The target is a UBP-type zinc finger domain-containing protein from Rhodocytophaga aerolata.

Target sequence: MSGRVSRNYQERRIGSTCKIHGNKSEENLYKEGTIPETSSIRLLTSFEAVMAISTKVCSHLENLQIIRSDIYQCDECVALGDTWVHLRICQTCGGVHCCDSSKNKHATKHFLRSGHPVVISAEPGESWAWCYQDNTFTNY

Starting binder: NKKLEKLLKVMKKIIKEVDKNQNEKKLDKLLEEFFEKLEDIKGEDIKLSDVNYVENELEKYVEEVSSENSFGSLEKKQAFHMLIHLFRKQLA

The predicted pose of the binder on its target:
Amino acid sequence: MSGRVSRNYQERRIGSTCKIHGNKSEENLYKEGTIPETSSIRLLTSFEAVMAISTKVCSHLENLQIIRSDIYQCDECVALGDTWVHLRICQTCGGVHCCDSSKNKHATKHFLRSGHPVVISAEPGESWAWCYQDNTFTNY
Amino acid sequence: NKKLEKLLKVMKKIIKEVDKNQNEKKLDKLLEEFFEKLEDIKGEDIKLSDVNYVENELEKYVEEVSSENSFGSLEKKQAFHMLIHLFRKQLA
Repeated sequence: MSGRVSRNYQERRIGSTCKIHGNKSEENLYKEGTIPETSSIRLLTSFEAVMAISTKVCSHLENLQIIRSDIYQCDECVALGDTWVHLRICQTCGGVHCCDSSKNKHATKHFLRSGHPVVISAEPGESWAWCYQDNTFTNY
Repeated sequence: NKKLEKLLKVMKKIIKEVDKNQNEKKLDKLLEEFFEKLEDIKGEDIKLSDVNYVENELEKYVEEVSSENSFGSLEKKQAFHMLIHLFRKQLA
């Protein structure tokens, strides 16, 4: 049973105080800001708005002490009788929650309730972390 | 995965439009199509290797359509990073 997830761009809010670095680009993309022709910039208004939300700097992903878990389920999904796609492990408390591709998005809900910003993938062979506060990731 | 290939195809269309024309209405419509394809992959078992495949293919495409136009080069890189970021966020 696959879950239905809300449109992600509509859930994206730019109200956090943390800066976003999109996809671990150490170069700040807007630092290459050669001023293009004015018409090019103005023609991308909604596209530019989406582009702007990926420029935050994130410190939450630095110096991670990885918390692993022997839990192989999302307990909140089990209590609802629902399934999940993939699991995430909170790097503050070790809680195991379903991902944003899952019906219930319990890892995101956990972040919203607790303020715990960082998860890692619990999937086999994956070594990456995501920061919900800053909408960015790192591989480790 | 047919859905993943359809997503990649729309990403390439966005990169191509950023490189050549930067037509506002076309970019907005392509972005809507991109979010539709992102919605279509919800519930799919997308592994890190699939993410890496999409990222690598899109990066190669950015290089293939790169011109000596410095403005287009910057905007393509920004678009590339945005698209991959949104894809990863969908899976977070």

All structures and binding effects here are computed estimates that await experimental confirmation.

## Mutant 1

V18L/F71W/Q90Y alters the binder's Val18 and Phe71, which lack steady target contacts, and Gln90, whose backbone hydrogen-bonds to target Ser101. The combination has little effect on predicted binding, and the starting design remains the parent. Tyr90 only brushes Ser101, but the binder's Gly43 gains a backbone bond there, perhaps compensating.

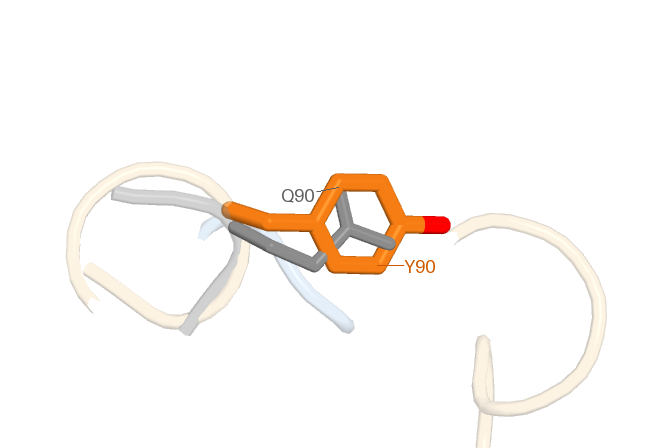
Q90Y, old binder overlaid on the new pose, with the old side chain gray, the new orange and no target residue (otherwise blue) near enough to draw. Throughout, dashed lines are the polar contacts of just the one model drawn; some don't hold up in repeat predictions, and the text doesn't count them.

## Mutant 2

F35Y/Q90L changes helix 2's Phe35, which rests against target Tyr9, along with Gln90. With this pair, predicted binding weakens sharply. Tyr35 moves to target Leu43 and Leu44, Leu90 keeps only part of the bonding to Ser101, and binder Lys89 loses its hydrogen bond to target Asn135. Either mutation could be responsible.

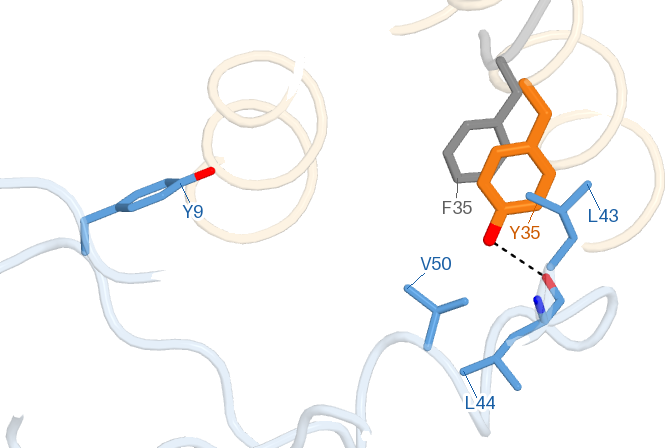
F35Y with target Tyr9, Leu43, Leu44 and Val50.

## Mutant 3

Q78L/A79P/Q90L lies in helix 4, where Gln78 packs against target Met51, Ala79 has no steady partner and Gln90 meets target Ser101. Compared with the parent, it is predicted to reduce affinity greatly. Leu78 leaves Met51, while Leu90 retains the backbone bonds. Proline, lacking an amide hydrogen, may disturb the helix.

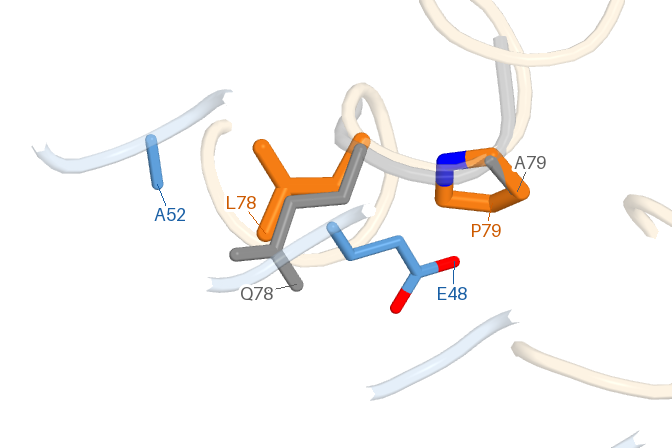
Q78L/A79P near target Glu48 and Ala52, old binder overlaid on the new pose.

## Mutant 4

F71I/E75I/R88Y replaces the non-contacting Phe71 and Glu75, plus helix 4's Arg88, which lies against target Phe137. Where these mutations are made, modelled affinity falls steeply. No reliable pose emerges. Losing arginine's long, flexible side chain at Phe137 is one possible cause.

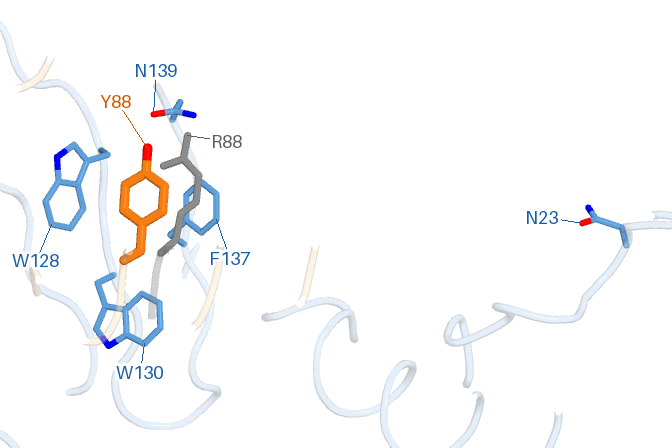
R88Y with target Trp128, Trp130, Phe137 and Asn139.

## Mutant 5

E39D/K47R changes Glu39, which has no steady contact, and the loop residue Lys47, which grazes target Glu126. Per the model, the pair probably boosts affinity, and it becomes the parent. Arg47 forms a salt bridge with Glu126 and hydrogen-bonds to the backbone of target Pro124. Its broad guanidinium group plausibly explains the gain, since Asp39 stays out of contact.

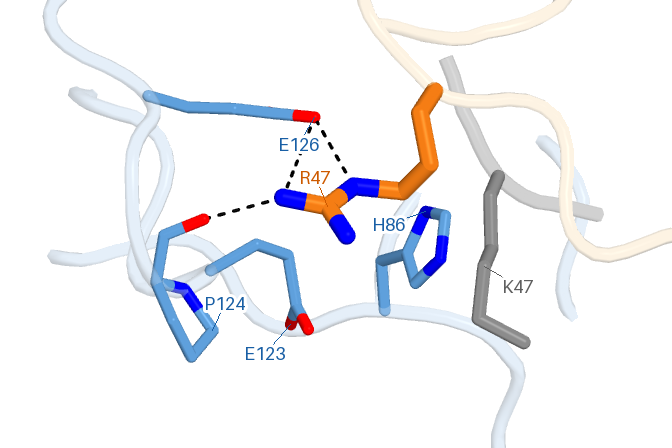
K47R with target His86, Glu123, Pro124 and Glu126.

## Mutant 6

D28S/L48K replaces Asp28, hydrogen-bonded to target Ser40, and helix 3's Leu48, nestled against target Glu126, Trp128 and Phe137. The pair greatly weakens predicted binding. The model cannot place this mutant reliably. Burying a charge in leucine's largely aromatic niche may be costly, though D28S could contribute.

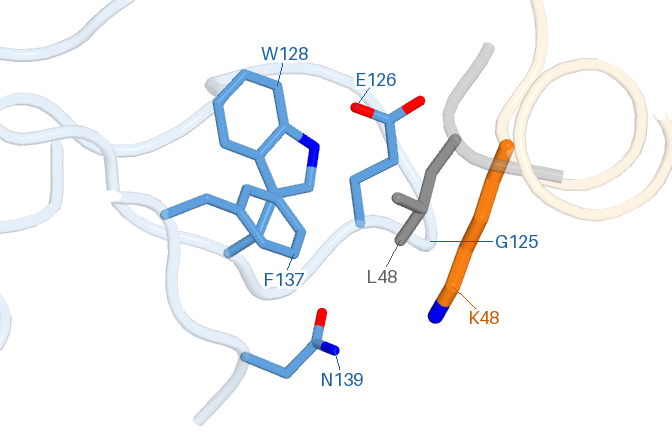
L48K, overlaid on the parent's pose, with target Glu126, Trp128 and Phe137.

## Mutant 7

Q78K/A92L changes Gln78, now skimming target Phe47, and the terminal Ala92, which touches target Trp130 and bonds to the Asp100 backbone. With these mutations, predicted binding weakens. Leu92 keeps both contacts, but the binder's Gly43 and Gln90 each lose a bond to target Ser101. The bulkier terminus may displace the binder from that loop.

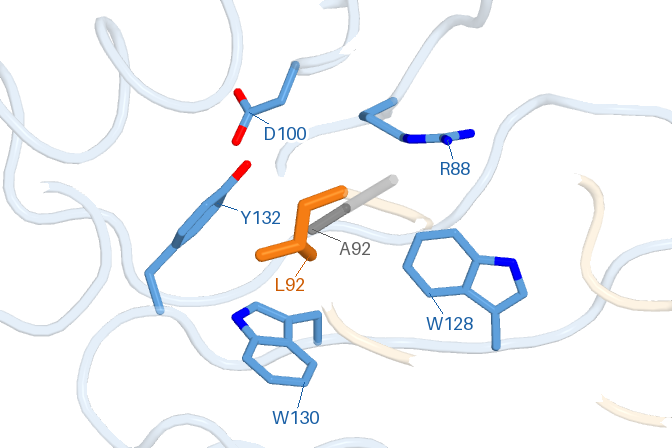
A92L with target Arg88, Asp100, Trp128, Trp130 and Tyr132.

## Mutant 8

D28Q/K42Q/K89Q alters Asp28 at target Ser40, Lys42 beside the like-charged target Lys105, and Lys89 against target Trp130. Relative to the parent, it is predicted to reduce affinity. Gln42 removes the repulsion and Gln89 still touches Trp130, but Gln28 loses its hydrogen bond and binder Leu48 no longer packs against target Glu126. These losses may outweigh the electrostatic relief.

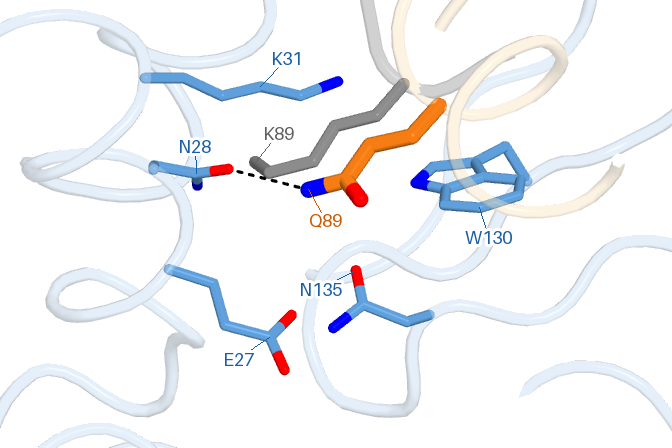
K89Q with target Lys31, Trp130 and Asn135.

## Mutant 9

K42Q/Q78E/H85L changes Lys42 near target Lys105, Gln78 at the edge of target Phe47, and helix 4's His85 against target Asn135. Here the binder's computed affinity climbs, and this mutant becomes the parent. Leu85 settles onto target Trp130 and Phe137, Gln42 meets target Ser101, and Glu78 grazes target Met51. Hydrophobic packing and reduced repulsion probably both help, outweighing the loss of binder Arg47's salt bridge as the pose shifts.

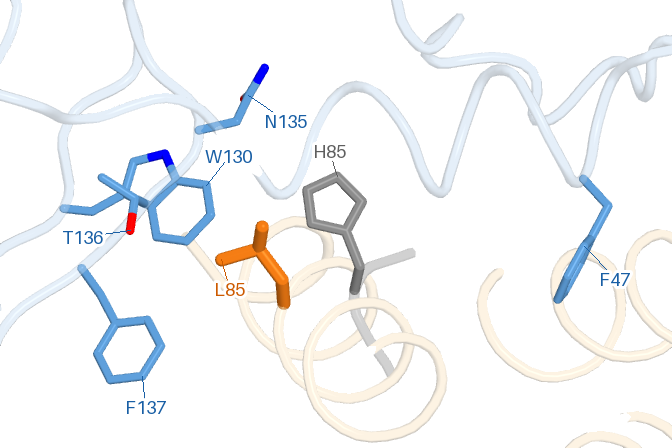
H85L with target Phe47, Trp130, Asn135 and Phe137.

## Mutant 10

L27F/D28Q/A92Q alters Leu27, packed against target Phe47, its lightly contacting neighbor Asp28, and Ala92 at target Trp130. Per the model, it probably lowers affinity substantially. Phe27 and Gln28 disengage. Gln92 gains contacts, but binder Leu85 leaves Trp130, suggesting that a longer terminal side chain competes for this surface.

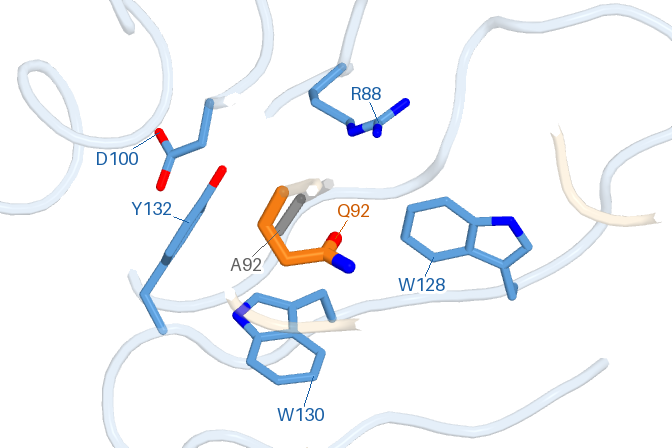
A92Q with target Arg88, Asp100, Trp128, Trp130 and Tyr132.

## Mutant 11

L31E/M82L replaces Leu31, against target Phe47 and Val50, and Met82, against target Met51 and Ile53. The pair leaves predicted binding about the same, so the parent stays. Glu31 bonds to the backbone of target Arg42, and Leu82 finds target Ile35 and Leu43. This alternative arrangement apparently offsets the lost Phe47 packing.

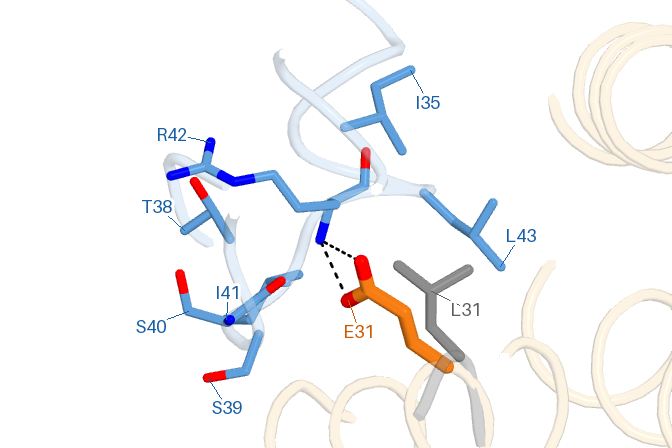
L31E with target Ile41, Arg42 and Leu43, old binder overlaid on the new pose.

## Mutant 12

E32K/F35L/Q42E changes the non-contacting Glu32, Phe35 on target Ile41, and Gln42 on target Ser101. With these mutations, predicted binding holds steady, and none is kept. Glu42 forms a salt bridge with target Lys105, while Leu35 loses contact. The two effects may cancel.

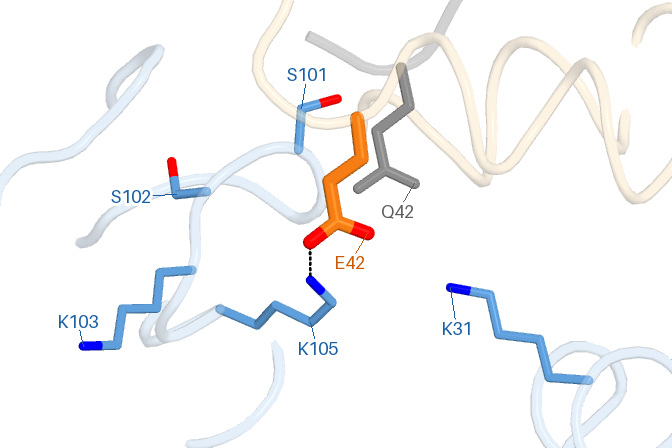
Q42E with target Ser101, Ser102, Lys103 and Lys105.

## Mutant 13

E33T/F35H/A92N alters the non-contacting Glu33, Phe35 on target Ile41, and Ala92, whose backbone bonds to target Arg88 and Tyr132. Compared with the parent, it is predicted to reduce affinity markedly. His35 disengages, Asn92 loses the Arg88 bond, and binder Gln90 releases target Ser101. Since losing the Ile41 contact was tolerated in mutant 12, the terminus is the likelier cause.

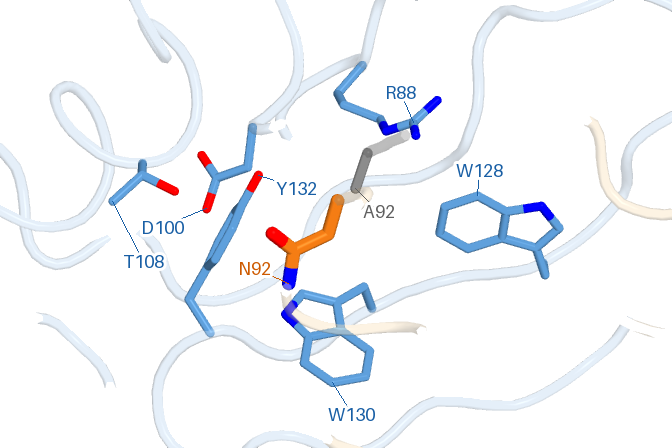
A92N with target Arg88, Asp100, Trp130 and Tyr132.

## Mutant 14

E24K/F35N/Y53R changes Glu24, salt-bridged to target Arg4, Phe35 on target Ile41, and the non-contacting Tyr53. Where these mutations are made, modelled affinity is preserved, and the parent stands. Lys24 pairs with target Glu48, and Asn35 hydrogen-bonds to target Arg42. This side of helix 2 seems able to exchange partners.

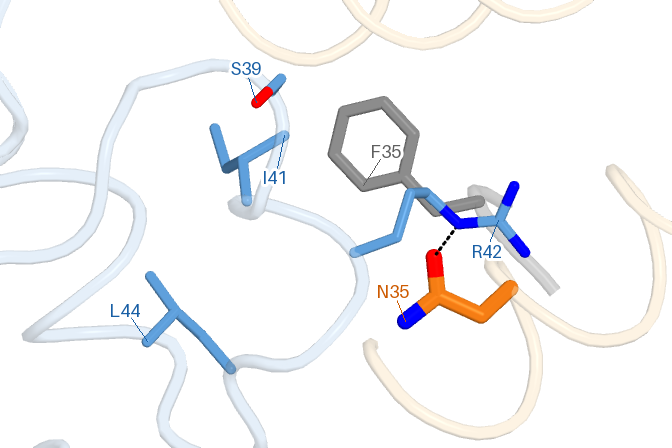
F35N with target Ser39, Ile41, Arg42 and Leu44.

## Mutant 15

G43T/L48M replaces the loop residue Gly43, backbone-bonded to target Ser101, and Leu48, against target Glu126 and Trp128. Per the model, it probably lowers affinity. Thr43 loses the bond, perhaps because a branched residue cannot adopt glycine's conformation. Met48 keeps its backbone bond to Glu126 but packs only against Trp128.

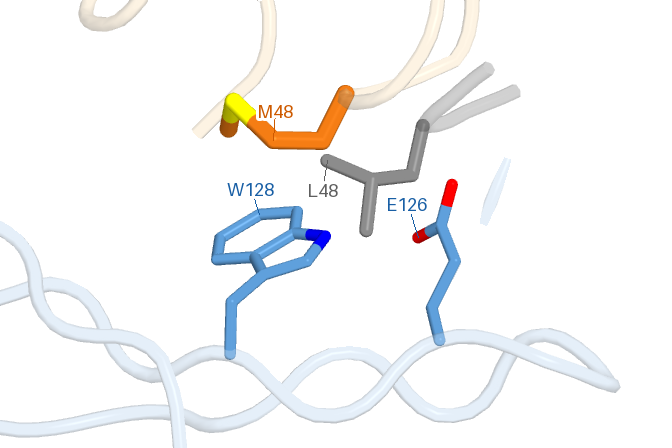
L48M with target Glu126 and Trp128.

## Mutant 16

E24K/L48M combines the charge reversal opposite target Arg4 with the same replacement of Leu48 at target Trp128. The pair has little effect on predicted binding and is not kept. Lys24 merely brushes target Glu48, while Met48 behaves as before. Methionine thus seems tolerable, implicating G43T in mutant 15.

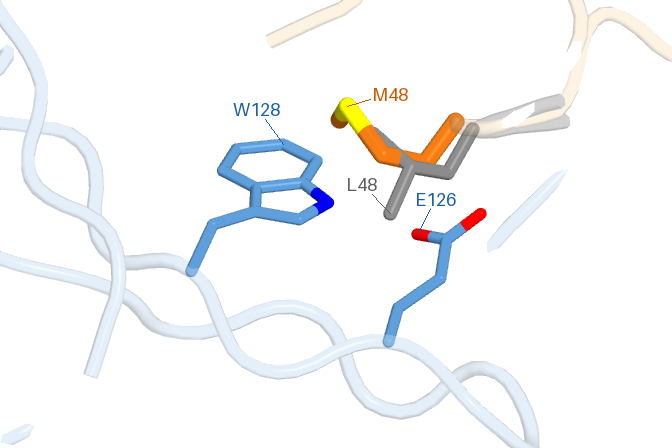
L48M with target Glu126 and Trp128.

## Mutant 17

Q90L/A92V alters Gln90 at target Ser101 and Ala92 at target Arg88, Trp130 and Tyr132. With this pair, predicted binding weakens severely. Val92 adds aromatic contacts but loses the Arg88 bond, and binder Val18 and Leu27 leave target Phe47. Extra terminal bulk may tilt the whole binder, although Q90L also accompanies both earlier large losses in which it appears.

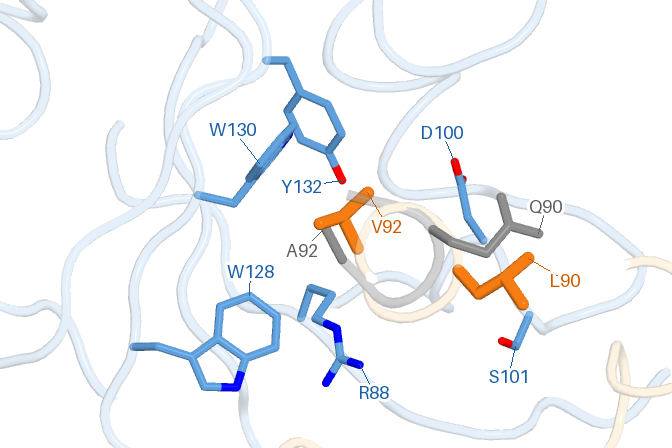
A92V/Q90L with target Arg88, Ser101, Trp128, Trp130 and Tyr132.

## Mutant 18

E32Y/I46A/E78K changes the non-contacting Glu32, Ile46 at the fringe of target His86, and Glu78 at the fringe of target Met51. Against the parent, it is predicted to reduce affinity. Contacts at these positions hardly change, and although binder Lys89 shifts from target Asn135 to Ile41, the cause remains unclear.

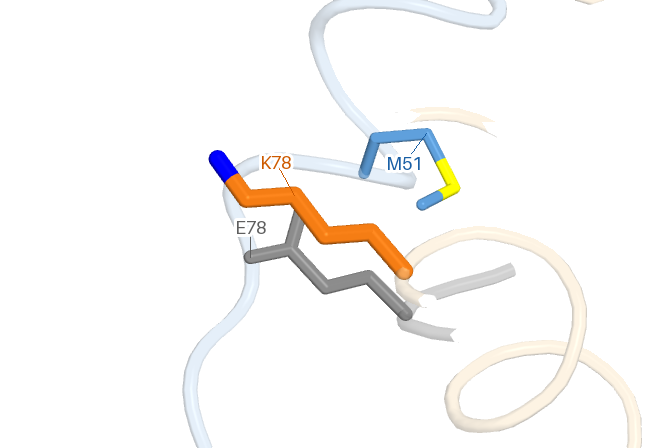
E78K with target Met51.

## What the target wants

The best design is mutant 9, carrying E39D/K42Q/K47R/Q78E/H85L. It is predicted to bind far better than the start, with a confidently modelled interface.

Final binder: NKKLEKLLKVMKKIIKEVDKNQNEKKLDKLLEEFFEKLDDIQGEDIRLSDVNYVENELEKYVEEVSSENSFGSLEKKEAFHMLILLFRKQLA

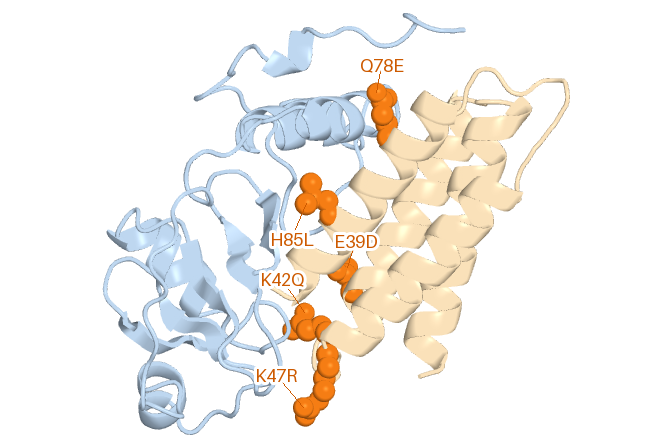
The final complex, target pale blue and binder pale orange, with mutated side chains as orange spheres.

The predictions favor nonpolar packing on the target's Trp128, Trp130 and Phe137, supplied by binder Leu48 and Leu85 and flanked by the long side chains of Arg88 and Lys89. The target's helical patch around Phe47, Val50 and Met51 takes the binder's hydrophobic Ile14, Val18, Leu27, Leu31 and Met82, though an alternative arrangement fares similarly.

Polar anchors complete the modelled interface: binder Gly43 and Gln90 bond through their backbones to target Ser101, and binder Asp45 bonds to target His86. Binder position 42 seems to suit a neutral or acidic side chain beside target Lys105, while positions 24 and 35 allow some variety.

The predictions argue against enlarging binder Ala92, replacing Gly43, or placing lysine at 48 or 78, leucine at 90 or proline in helix 4. Each was tested only alongside other mutations, so these cautions remain inferences.